# Sequence edits in a minibinder designed against CutA1

The target is the bacterial divalent ion tolerance protein CutA1.

Target sequence: MTDLDPIFVNIPVPTREEGKQLCHQLLEKDLCGTAKLHDNVHLMWKEENKVQGDDINLMTLKTTRGKLANIHEFILKNHSWGTPCIEVVPILADLC

Starting minibinder: MSERERRRERARRQIARNLRNSVKQLRRAADPSGAAVNPEFYRKALRLAGDDVRDLFRQAIEVFRRLGAEEPAAQVEAILNS

The predicted pose of the binder on its target:
């Protein structure tokens, strides 16, 4: 993967208001080209053989591989959970 | 229980979940790297989640020592004992 390769970065947030604030700041800093905020996401996971759930919001950033370290540093400093689970998805083709 | 208290408890649960996922990724790694070796990650988790994350710190230390990563292990242990 090269620094110019397009990626999605998925970042959960506890509230819509925090999500809007973080997306706005990331765009201002040129850390992504677009940001989507998904409301009312029910996150589920298995923990100690029991299924757990929480209602969250999800940020999806469209950006490039070369910006990932700076995005991670920004999130570490500014996210109310500290270091949320950040997932990176390669984009096979970006025809925008 | 107040709505403010519910939000704080939710935050603690999510912080613990995030640390647990980081420990799980460390267990799968050939060598430790990235956010999970950053002591600031652990300082922030302890500050925000308190005692809920201490057992996860012990698990992270165990993984670091199994991988031979003594410097990250010692850093997390110092934070745990602070």
């Amino acid at each position: 993967m090269t620094d110019l390769d397009p990626i999605f970065v998925n970042i959960p947030v506890p509230t819509r208001e925090e999500g809007k604030q973080l997306c706005h700041q990331l765009l201002e800093k040129d850390l992504c080209g677009t940001a989507k905020l998904h409301d009312n996401v029910h996150l589920m996971w298995k923990e100690e053989n029991k299924v757990q759930g929480d209602d969250i919001n999800l940020m999806t950033l469209k950006t490039t591989r070369g910006k990932l370290a700076n995005i991670h540093e920004f999130i570490l400093k500014n996210h109310s959970w500290g270091t949320p689970c950040i997932e990176v998805v390669p984009i096979l083709a970006d025809l925008c | 229980m107040s709505e403010r208290e519910r939000r704080r408890e939710r935050a603690r649960r999510q912080i613990a979940r995030n640390l647990r996922n980081s420990v799980k990724q460390l267990r799968r790694a050939a060598d430790p790297s990235g956010a999970a070796v950053n002591p600031e990650f652990y300082r922030k988790a302890l500050r925000l989640a308190g005692d809920d994350v201490r057992d996860l710190f012990r698990q992270a230390i165990e993984v670091f020592r199994r991988l031979g990563a003594e410097e990250p292990a010692a850093q997390v242990e110092a934070i745990l004992n602070s």

All structures and binding outcomes described here come from computation, not from measurement.

## Helix 1, helix 2 and the loop between them

The first mutant carries Ala11→Ile in helix 1 of the binder, and its predicted binding is weaker than that of the starting design. The edit replaces a methyl group with a branched hydrophobic side chain. Neither sequence can be placed reliably on the target, so no contacts explain the difference. The starting design remains the parent sequence.

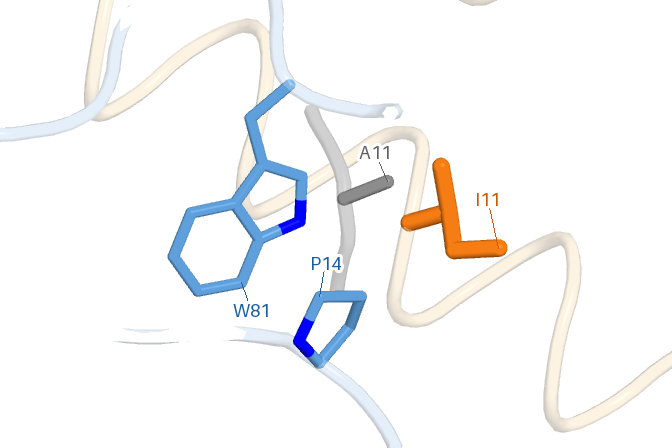
Binder edit Ala11→Ile with target Pro14 and Trp81; in the close-ups, the old side chain is gray, the new one orange and target residues blue. Dashes in these pictures mark polar contacts in a single prediction; the discussion ignores those that don't recur across predictions.

Pairing Asn18→Trp in helix 1 with Leu48→Ser in helix 2 decreases predicted affinity. One edit adds a large aromatic ring and the other trades a hydrophobic side chain for a small polar one. The binding mode stays uncertain, their effects cannot be separated, and neither is kept.

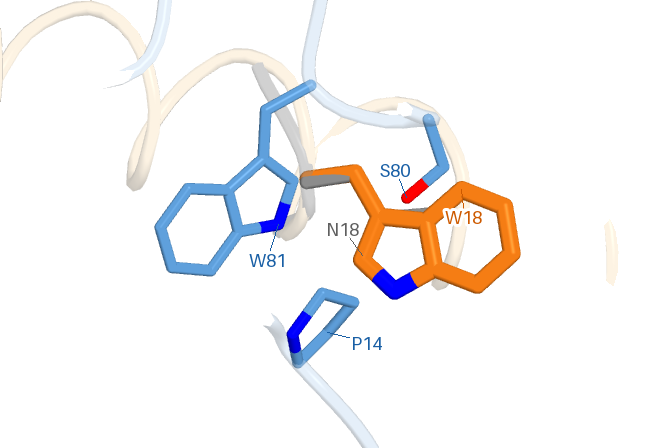
Binder edit Asn18→Trp with target Pro14, Ser80 and Trp81, the old binder superposed on the new pose.

With Ala35→Asp in the binder's loop, predicted binding is weaker. The mutant gains a negative charge but no well-defined position on the target, and it is set aside.

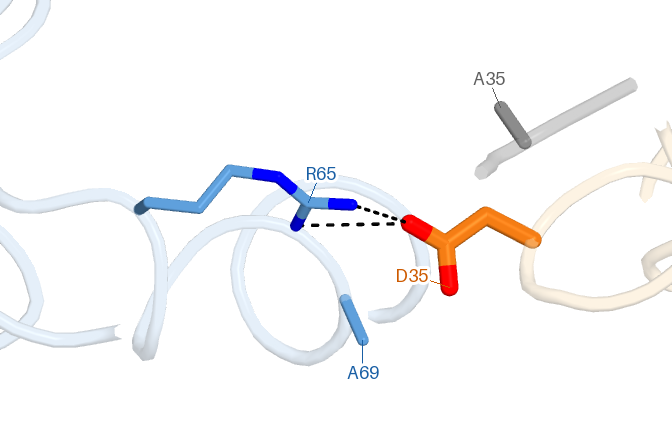
Binder edit Ala35→Asp with target Arg65 and Ala69, the old binder superposed on the new pose.

The double mutant Phe41→Gln and Leu48→Asn has decreased predicted affinity. Both edits put amides in place of hydrophobic side chains in binder helix 2. This might loosen the binder's own packing, but there is no trustworthy complex against which to check the idea. The parent sequence is unchanged.

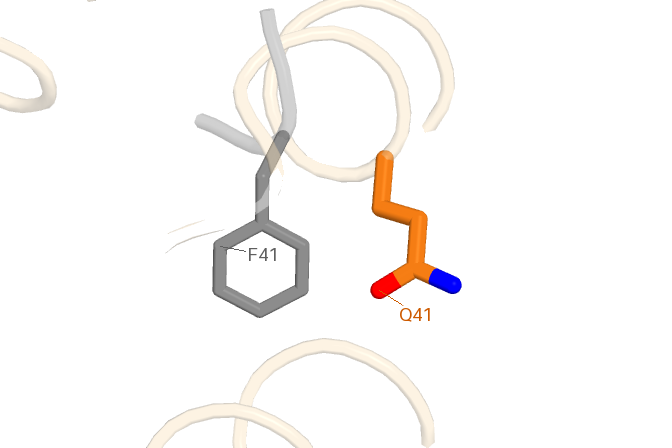
Binder edit Phe41→Gln, the old binder superposed on the new pose, with no target residue near enough to draw.

Lys44→Tyr, also in helix 2, weakens predicted binding. Exchanging a flexible, positively charged side chain for an aromatic one leaves the docking unresolved, and the binder keeps Lys44.

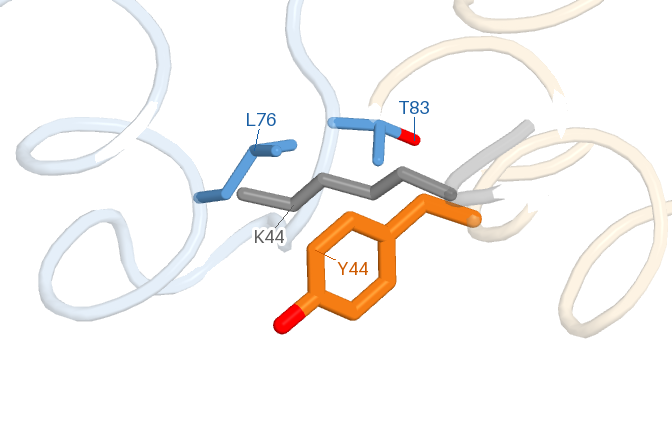
Binder edit Lys44→Tyr with target Leu76 and Thr83, the old binder superposed on the new pose.

For the loop mutant Asn38→Tyr, predicted affinity decreases. Tyrosine offers more surface for packing than asparagine, but no dependable interface forms with either, and the edit is dropped.

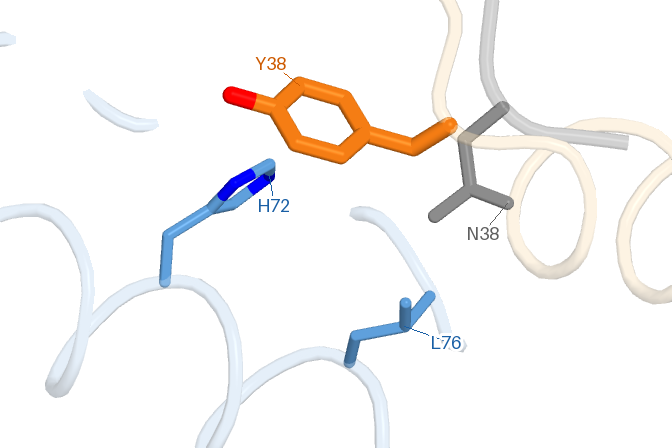
Binder edit Asn38→Tyr with target His72 and Leu76.

Ala35→Glu returns to the earlier loop site and gives weaker predicted binding. Both acidic replacements thus fare worse than alanine, for reasons the uncertain structures cannot reveal. The starting design is still the parent sequence.

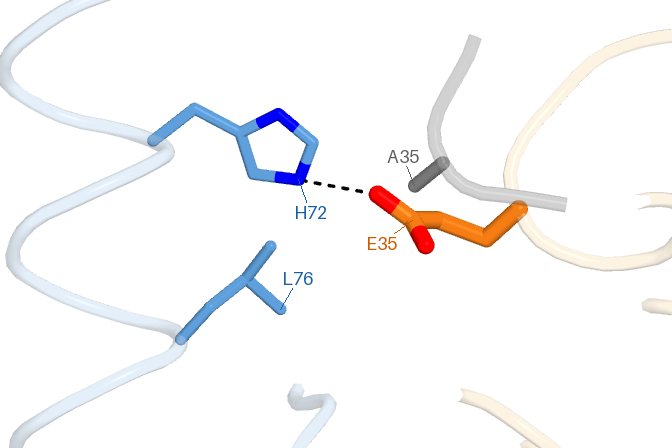
Binder edit Ala35→Glu with target His72 and Leu76.

## The middle of helix 1, with sites in the loop and helix 2

With Gln14→His in binder helix 1, predicted binding is much stronger. Where the parent sequence has no settled binding mode, the mutant has a defined one. His14 rests against target Trp45 and Asp54, both on strands, and against Trp81 on a loop, and it forms a hydrogen bond with Asp54. Histidine plausibly suits this site because its compact, flat ring can lie against tryptophan while a ring nitrogen donates to the carboxylate. This mutant becomes the parent sequence.

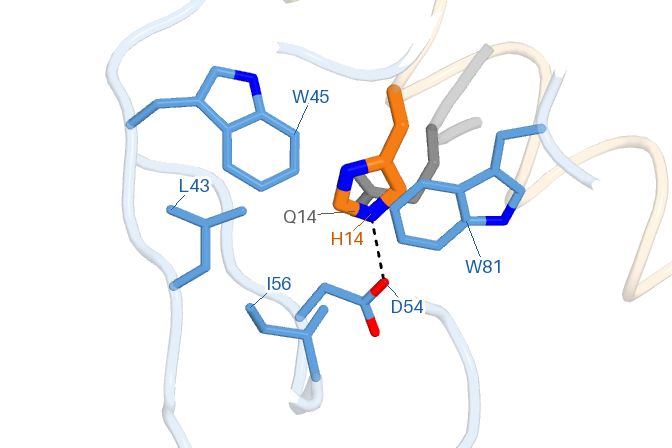
Binder edit Gln14→His with target Leu43, Trp45, Asp54, Ile56 and Trp81.

The loop edit Gly34→Glu decreases predicted affinity. Neither residue makes persistent contact with the target, but helix 1 loses some of its hold. Binder Ala11 leaves target Trp81, binder Arg13 loses its hydrogen bond to the backbone of target Gly53, and binder Arg17 no longer lies against target Cys85. The effect appears to be indirect, and Gly34 stays in the parent sequence.

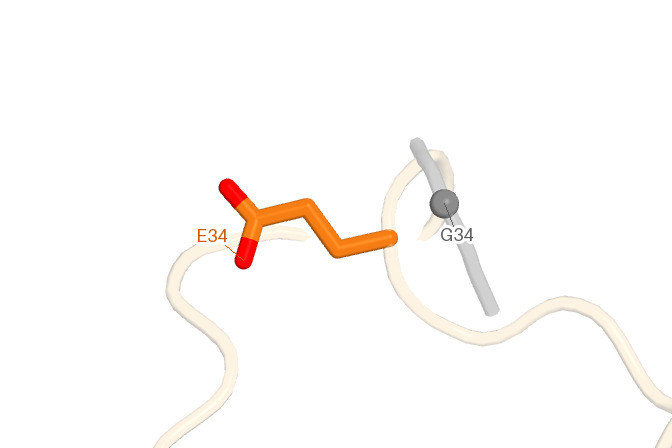
Binder edit Gly34→Glu, the old binder superposed on the new pose, with no target residue near enough to draw.

Predicted affinity increases in the helix 1 mutant Ala16→Arg. The alanine has no lasting contact with the target, whereas the arginine forms a salt bridge with target Glu47. A long, positively charged side chain probably helps by reaching an acidic group that a methyl group can neither touch nor complement. Arg16 joins His14 in the parent sequence.

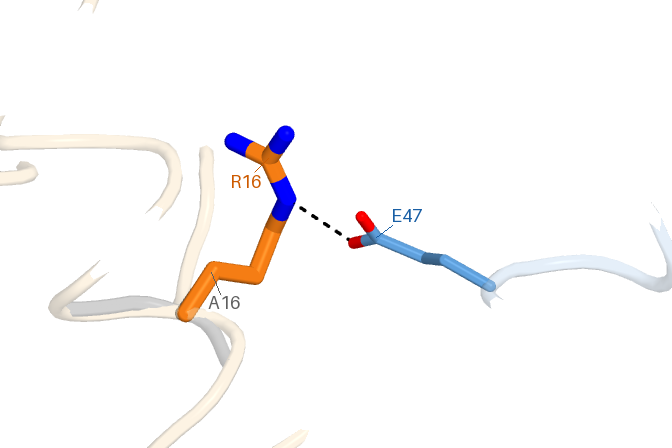
Binder edit Ala16→Arg with target Glu47.

Combining Asn18→Asp in helix 1 with Ala45→Leu in helix 2 makes predicted binding much weaker. In the parent sequence, Asn18 hydrogen-bonds to the backbone of target Thr83 and Pro84 and sits against Pro84 and Cys85, while binder Ala45 only grazes target Thr83. The mutant loses its defined binding mode. Aspartate lacks the amide NH₂ that can donate to backbone carbonyls, and leucine may be too bulky so close to the target loop. Either edit or both could be responsible, and neither is carried forward.

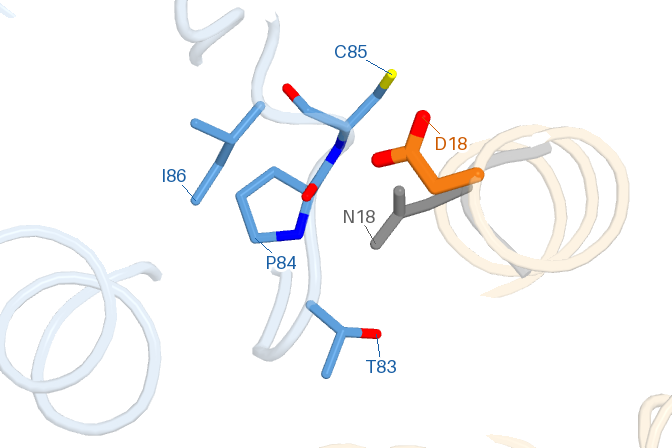
Binder edit Asn18→Asp with target Thr83, Pro84, Cys85 and Ile86, the mutant superposed on the earlier design's pose.

His14→Phe causes a large decrease in predicted affinity. Phenylalanine retains the packing against target Trp45, Asp54 and Trp81 and extends it to Leu43 and Ile56, but it cannot form the hydrogen bond to Asp54.

The surrounding contacts also shift. Binder Arg13 gains a salt bridge to target Asp54, binder Asn21 meets target Cys85, and binder Lys44 hydrogen-bonds to the backbone of target His79. Meanwhile, binder Ala11, Arg13 and Arg17 lose their packing against target Trp81, Trp45 and Leu43, respectively. Extra hydrophobic contact apparently does not compensate for a nonpolar ring beside a carboxylate, and His14 is retained.

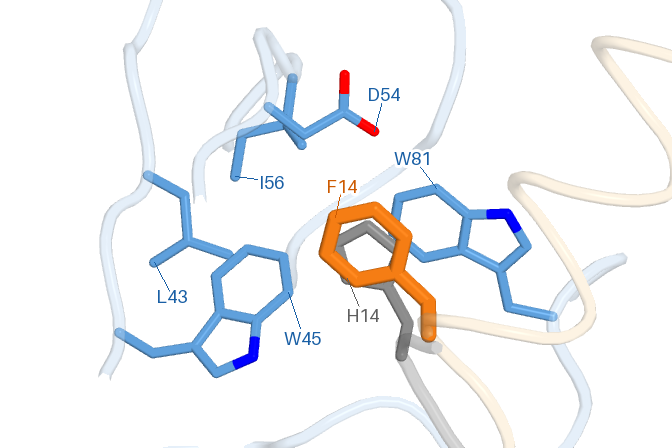
Binder edit His14→Phe with target Leu43, Trp45, Asp54, Ile56 and Trp81.

In the His14→Ile mutant, predicted binding is far weaker. The histidine's contacts with target Trp45, Asp54 and Trp81 give way to a complex with no reliable orientation. Isoleucine has neither a flat ring nor a hydrogen-bond donor, which supports the view that hydrophobicity alone does not satisfy this site. The edit is discarded.

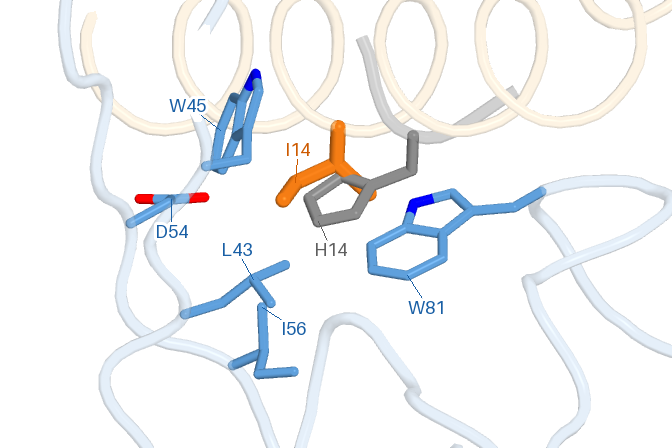
Binder edit His14→Ile with target Leu43, Trp45, Asp54, Ile56 and Trp81.

## The contact faces of both helices, and the connecting loop

Together, Arg10→Gln in helix 1 and Phe41→His in helix 2 increase predicted affinity. Binder Arg10 lies against target Pro14 and Asp54, forms a salt bridge with Asp54, and hydrogen-bonds to the backbone of Pro14 and Asp55. The shorter, neutral Gln10 instead hydrogen-bonds to Asp54 and packs against target Trp81. At binder position 41, phenylalanine touches only target Thr83, while histidine also reaches His72 and Leu76 on a target helix.

Elsewhere, binder Arg13 acquires a salt bridge to target Asp54, and binder Lys44 meets target Leu76. Binder Arg20 exchanges its salt bridge with target Glu47 for a hydrogen bond to the backbone of target Lys46. Binder His14 loses its packing against target Asp54 but keeps the hydrogen bond, and binder Asn18 loses its bond to the backbone of target Pro84. The gain may come from rearranged partners around Asp54, from broader helix 2 contact, or from both, so neither edit can be credited alone. Both enter the parent sequence.

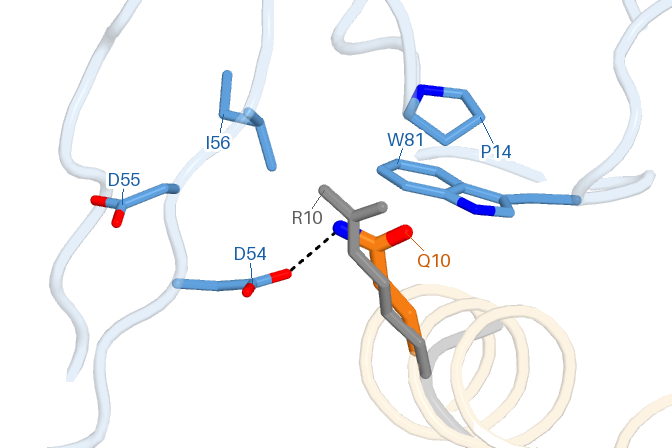
Binder edit Arg10→Gln with target Pro14, Asp54, Asp55, Ile56 and Trp81.

Predicted binding is weaker with the single helix 1 edit Asn18→Met. Methionine covers target Thr83, Pro84 and Cys85, but gives up the asparagine's hydrogen bond to the Thr83 backbone. Exposed loop backbone seems to be better served by a small amide than by additional nonpolar surface. That reading also fits the earlier Trp18 and Asp18 mutants, although each carries a second edit. Asn18 stays.

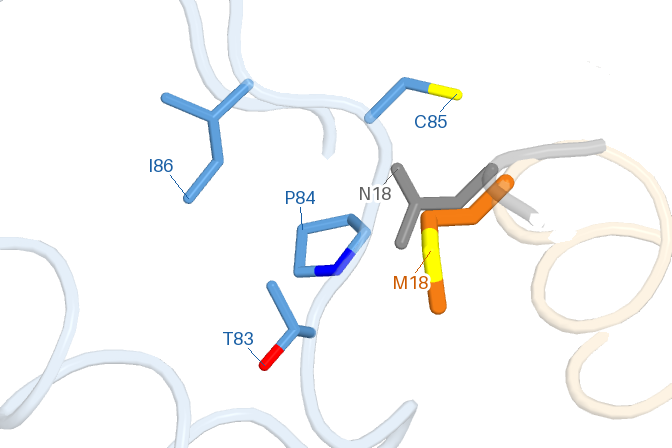
Binder edit Asn18→Met with target Thr83, Pro84, Cys85 and Ile86.

Arg16→Asp in helix 1 decreases predicted affinity sharply. In the current parent sequence, Arg16 forms salt bridges with both Glu47 and Glu48 of the target, and the mutant can no longer be docked with confidence. Aspartate removes that attraction and probably adds repulsion. The results with alanine, arginine and aspartate all point to a preference for positive charge here, and arginine is kept.

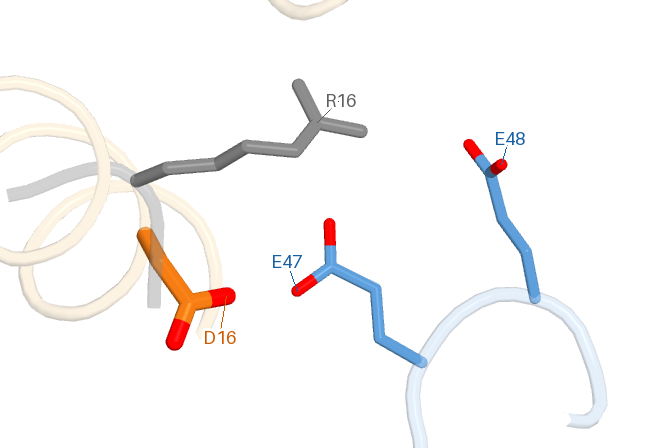
Binder edit Arg16→Asp with target Glu47 and Glu48, the mutant superposed on the earlier design's pose.

The helix 2 mutant His41→Met leaves predicted affinity essentially unchanged. Methionine keeps the contact with target Thr83 but not those with His72 and Leu76, and binder Lys44 also comes away from target Leu76. These contacts with the target helix therefore appear to contribute little, which cautions against attributing the earlier double mutant's gain to them. The parent sequence keeps His41.

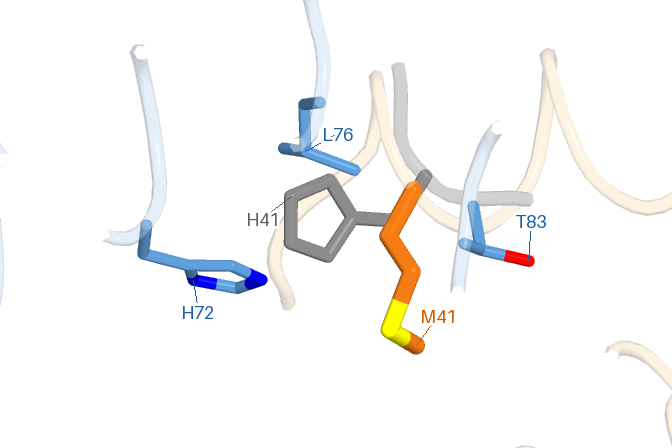
Binder edit His41→Met with target His72, Leu76 and Thr83.

His14→Gln restores the starting residue at this helix 1 position, and predicted binding is weaker. Like histidine, glutamine hydrogen-bonds to target Asp54 and lies against target Trp81, so the visible differences are elsewhere. Binder Ala11 loses target Trp81, and binder Arg13 loses both its packing on target Trp45 and its bond to the Gly53 backbone. In exchange, binder Gln10 bonds to the backbone of target Asp55, and binder Asn21 and Leu48 meet target Cys85 and Trp81, respectively.

The decrease is smaller than with phenylalanine or isoleucine, though it is seen in a different parent sequence. One reading of all these substitutions is that the hydrogen bond matters most, while the rigid histidine ring also helps seat the neighboring residues. His14 remains.

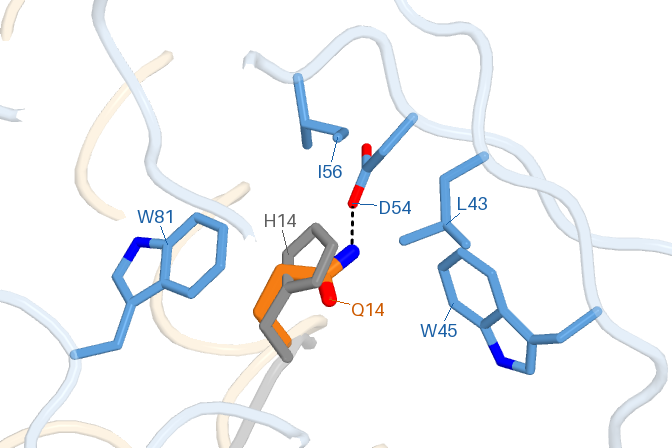
Binder edit His14→Gln with target Leu43, Trp45, Asp54, Ile56 and Trp81.

The loop edit Gly34→Glu, made now in the parent sequence that also carries Gln10, Arg16 and His41, increases predicted affinity. Position 34 makes no sustained contact with the target before or after the edit, so the contacts do not explain the gain. The same edit weakens predicted binding in the earlier parent sequence, suggesting that its effect depends on the rest of the binder. Glu34 is kept.

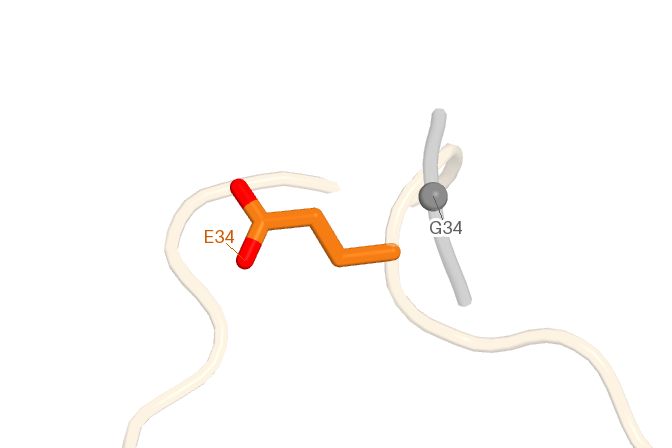
Binder edit Gly34→Glu, with no target residue near enough to draw.

## The interface as a whole

The best design carries Arg10→Gln, Gln14→His, Ala16→Arg, Gly34→Glu and Phe41→His. Its predicted binding is much stronger than that of the starting design, and its interface is modelled with confidence.

Best design: MSERERRREQARRHIRRNLRNSVKQLRRAADPSEAAVNPEHYRKALRLAGDDVRDLFRQAIEVFRRLGAEEPAAQVEAILNS

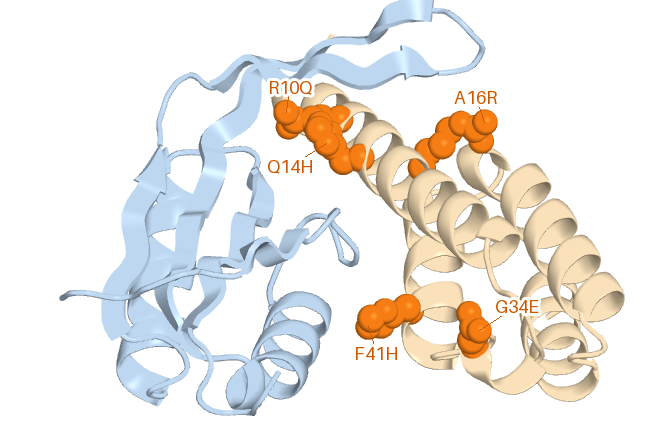
The whole final complex, with the target pale blue, the binder pale orange, and side chains that differ from the start as orange spheres.

The predictions favor an interface carried mainly by binder helix 1. At position 14 they favor histidine, which combines a hydrogen bond to target Asp54 with packing against target Trp81. Binder Gln10 and Arg13 also engage Asp54, while binder Gln10, Ala11 and Ile15 surround Trp81. Position 16 calls for a long, positive side chain facing target Glu47 and Glu48, and position 18 for a small amide that can bond to the backbone of target Thr83. Binder Arg17 lies against target Leu43, Trp45 and Cys85 and pairs with Glu87, and binder Arg20 bonds to the backbone of target Lys46, though neither arginine is tested by an edit.

In helix 2, binder Glu40, His41 and Lys44 meet target Leu76, but this patch appears more tolerant, with methionine doing about as well as histidine at position 41. The predictions argue against purely hydrophobic side chains at binder positions 14 and 18 and against negative charge at position 16, and they do not reward extra packing that costs a well-placed hydrogen bond.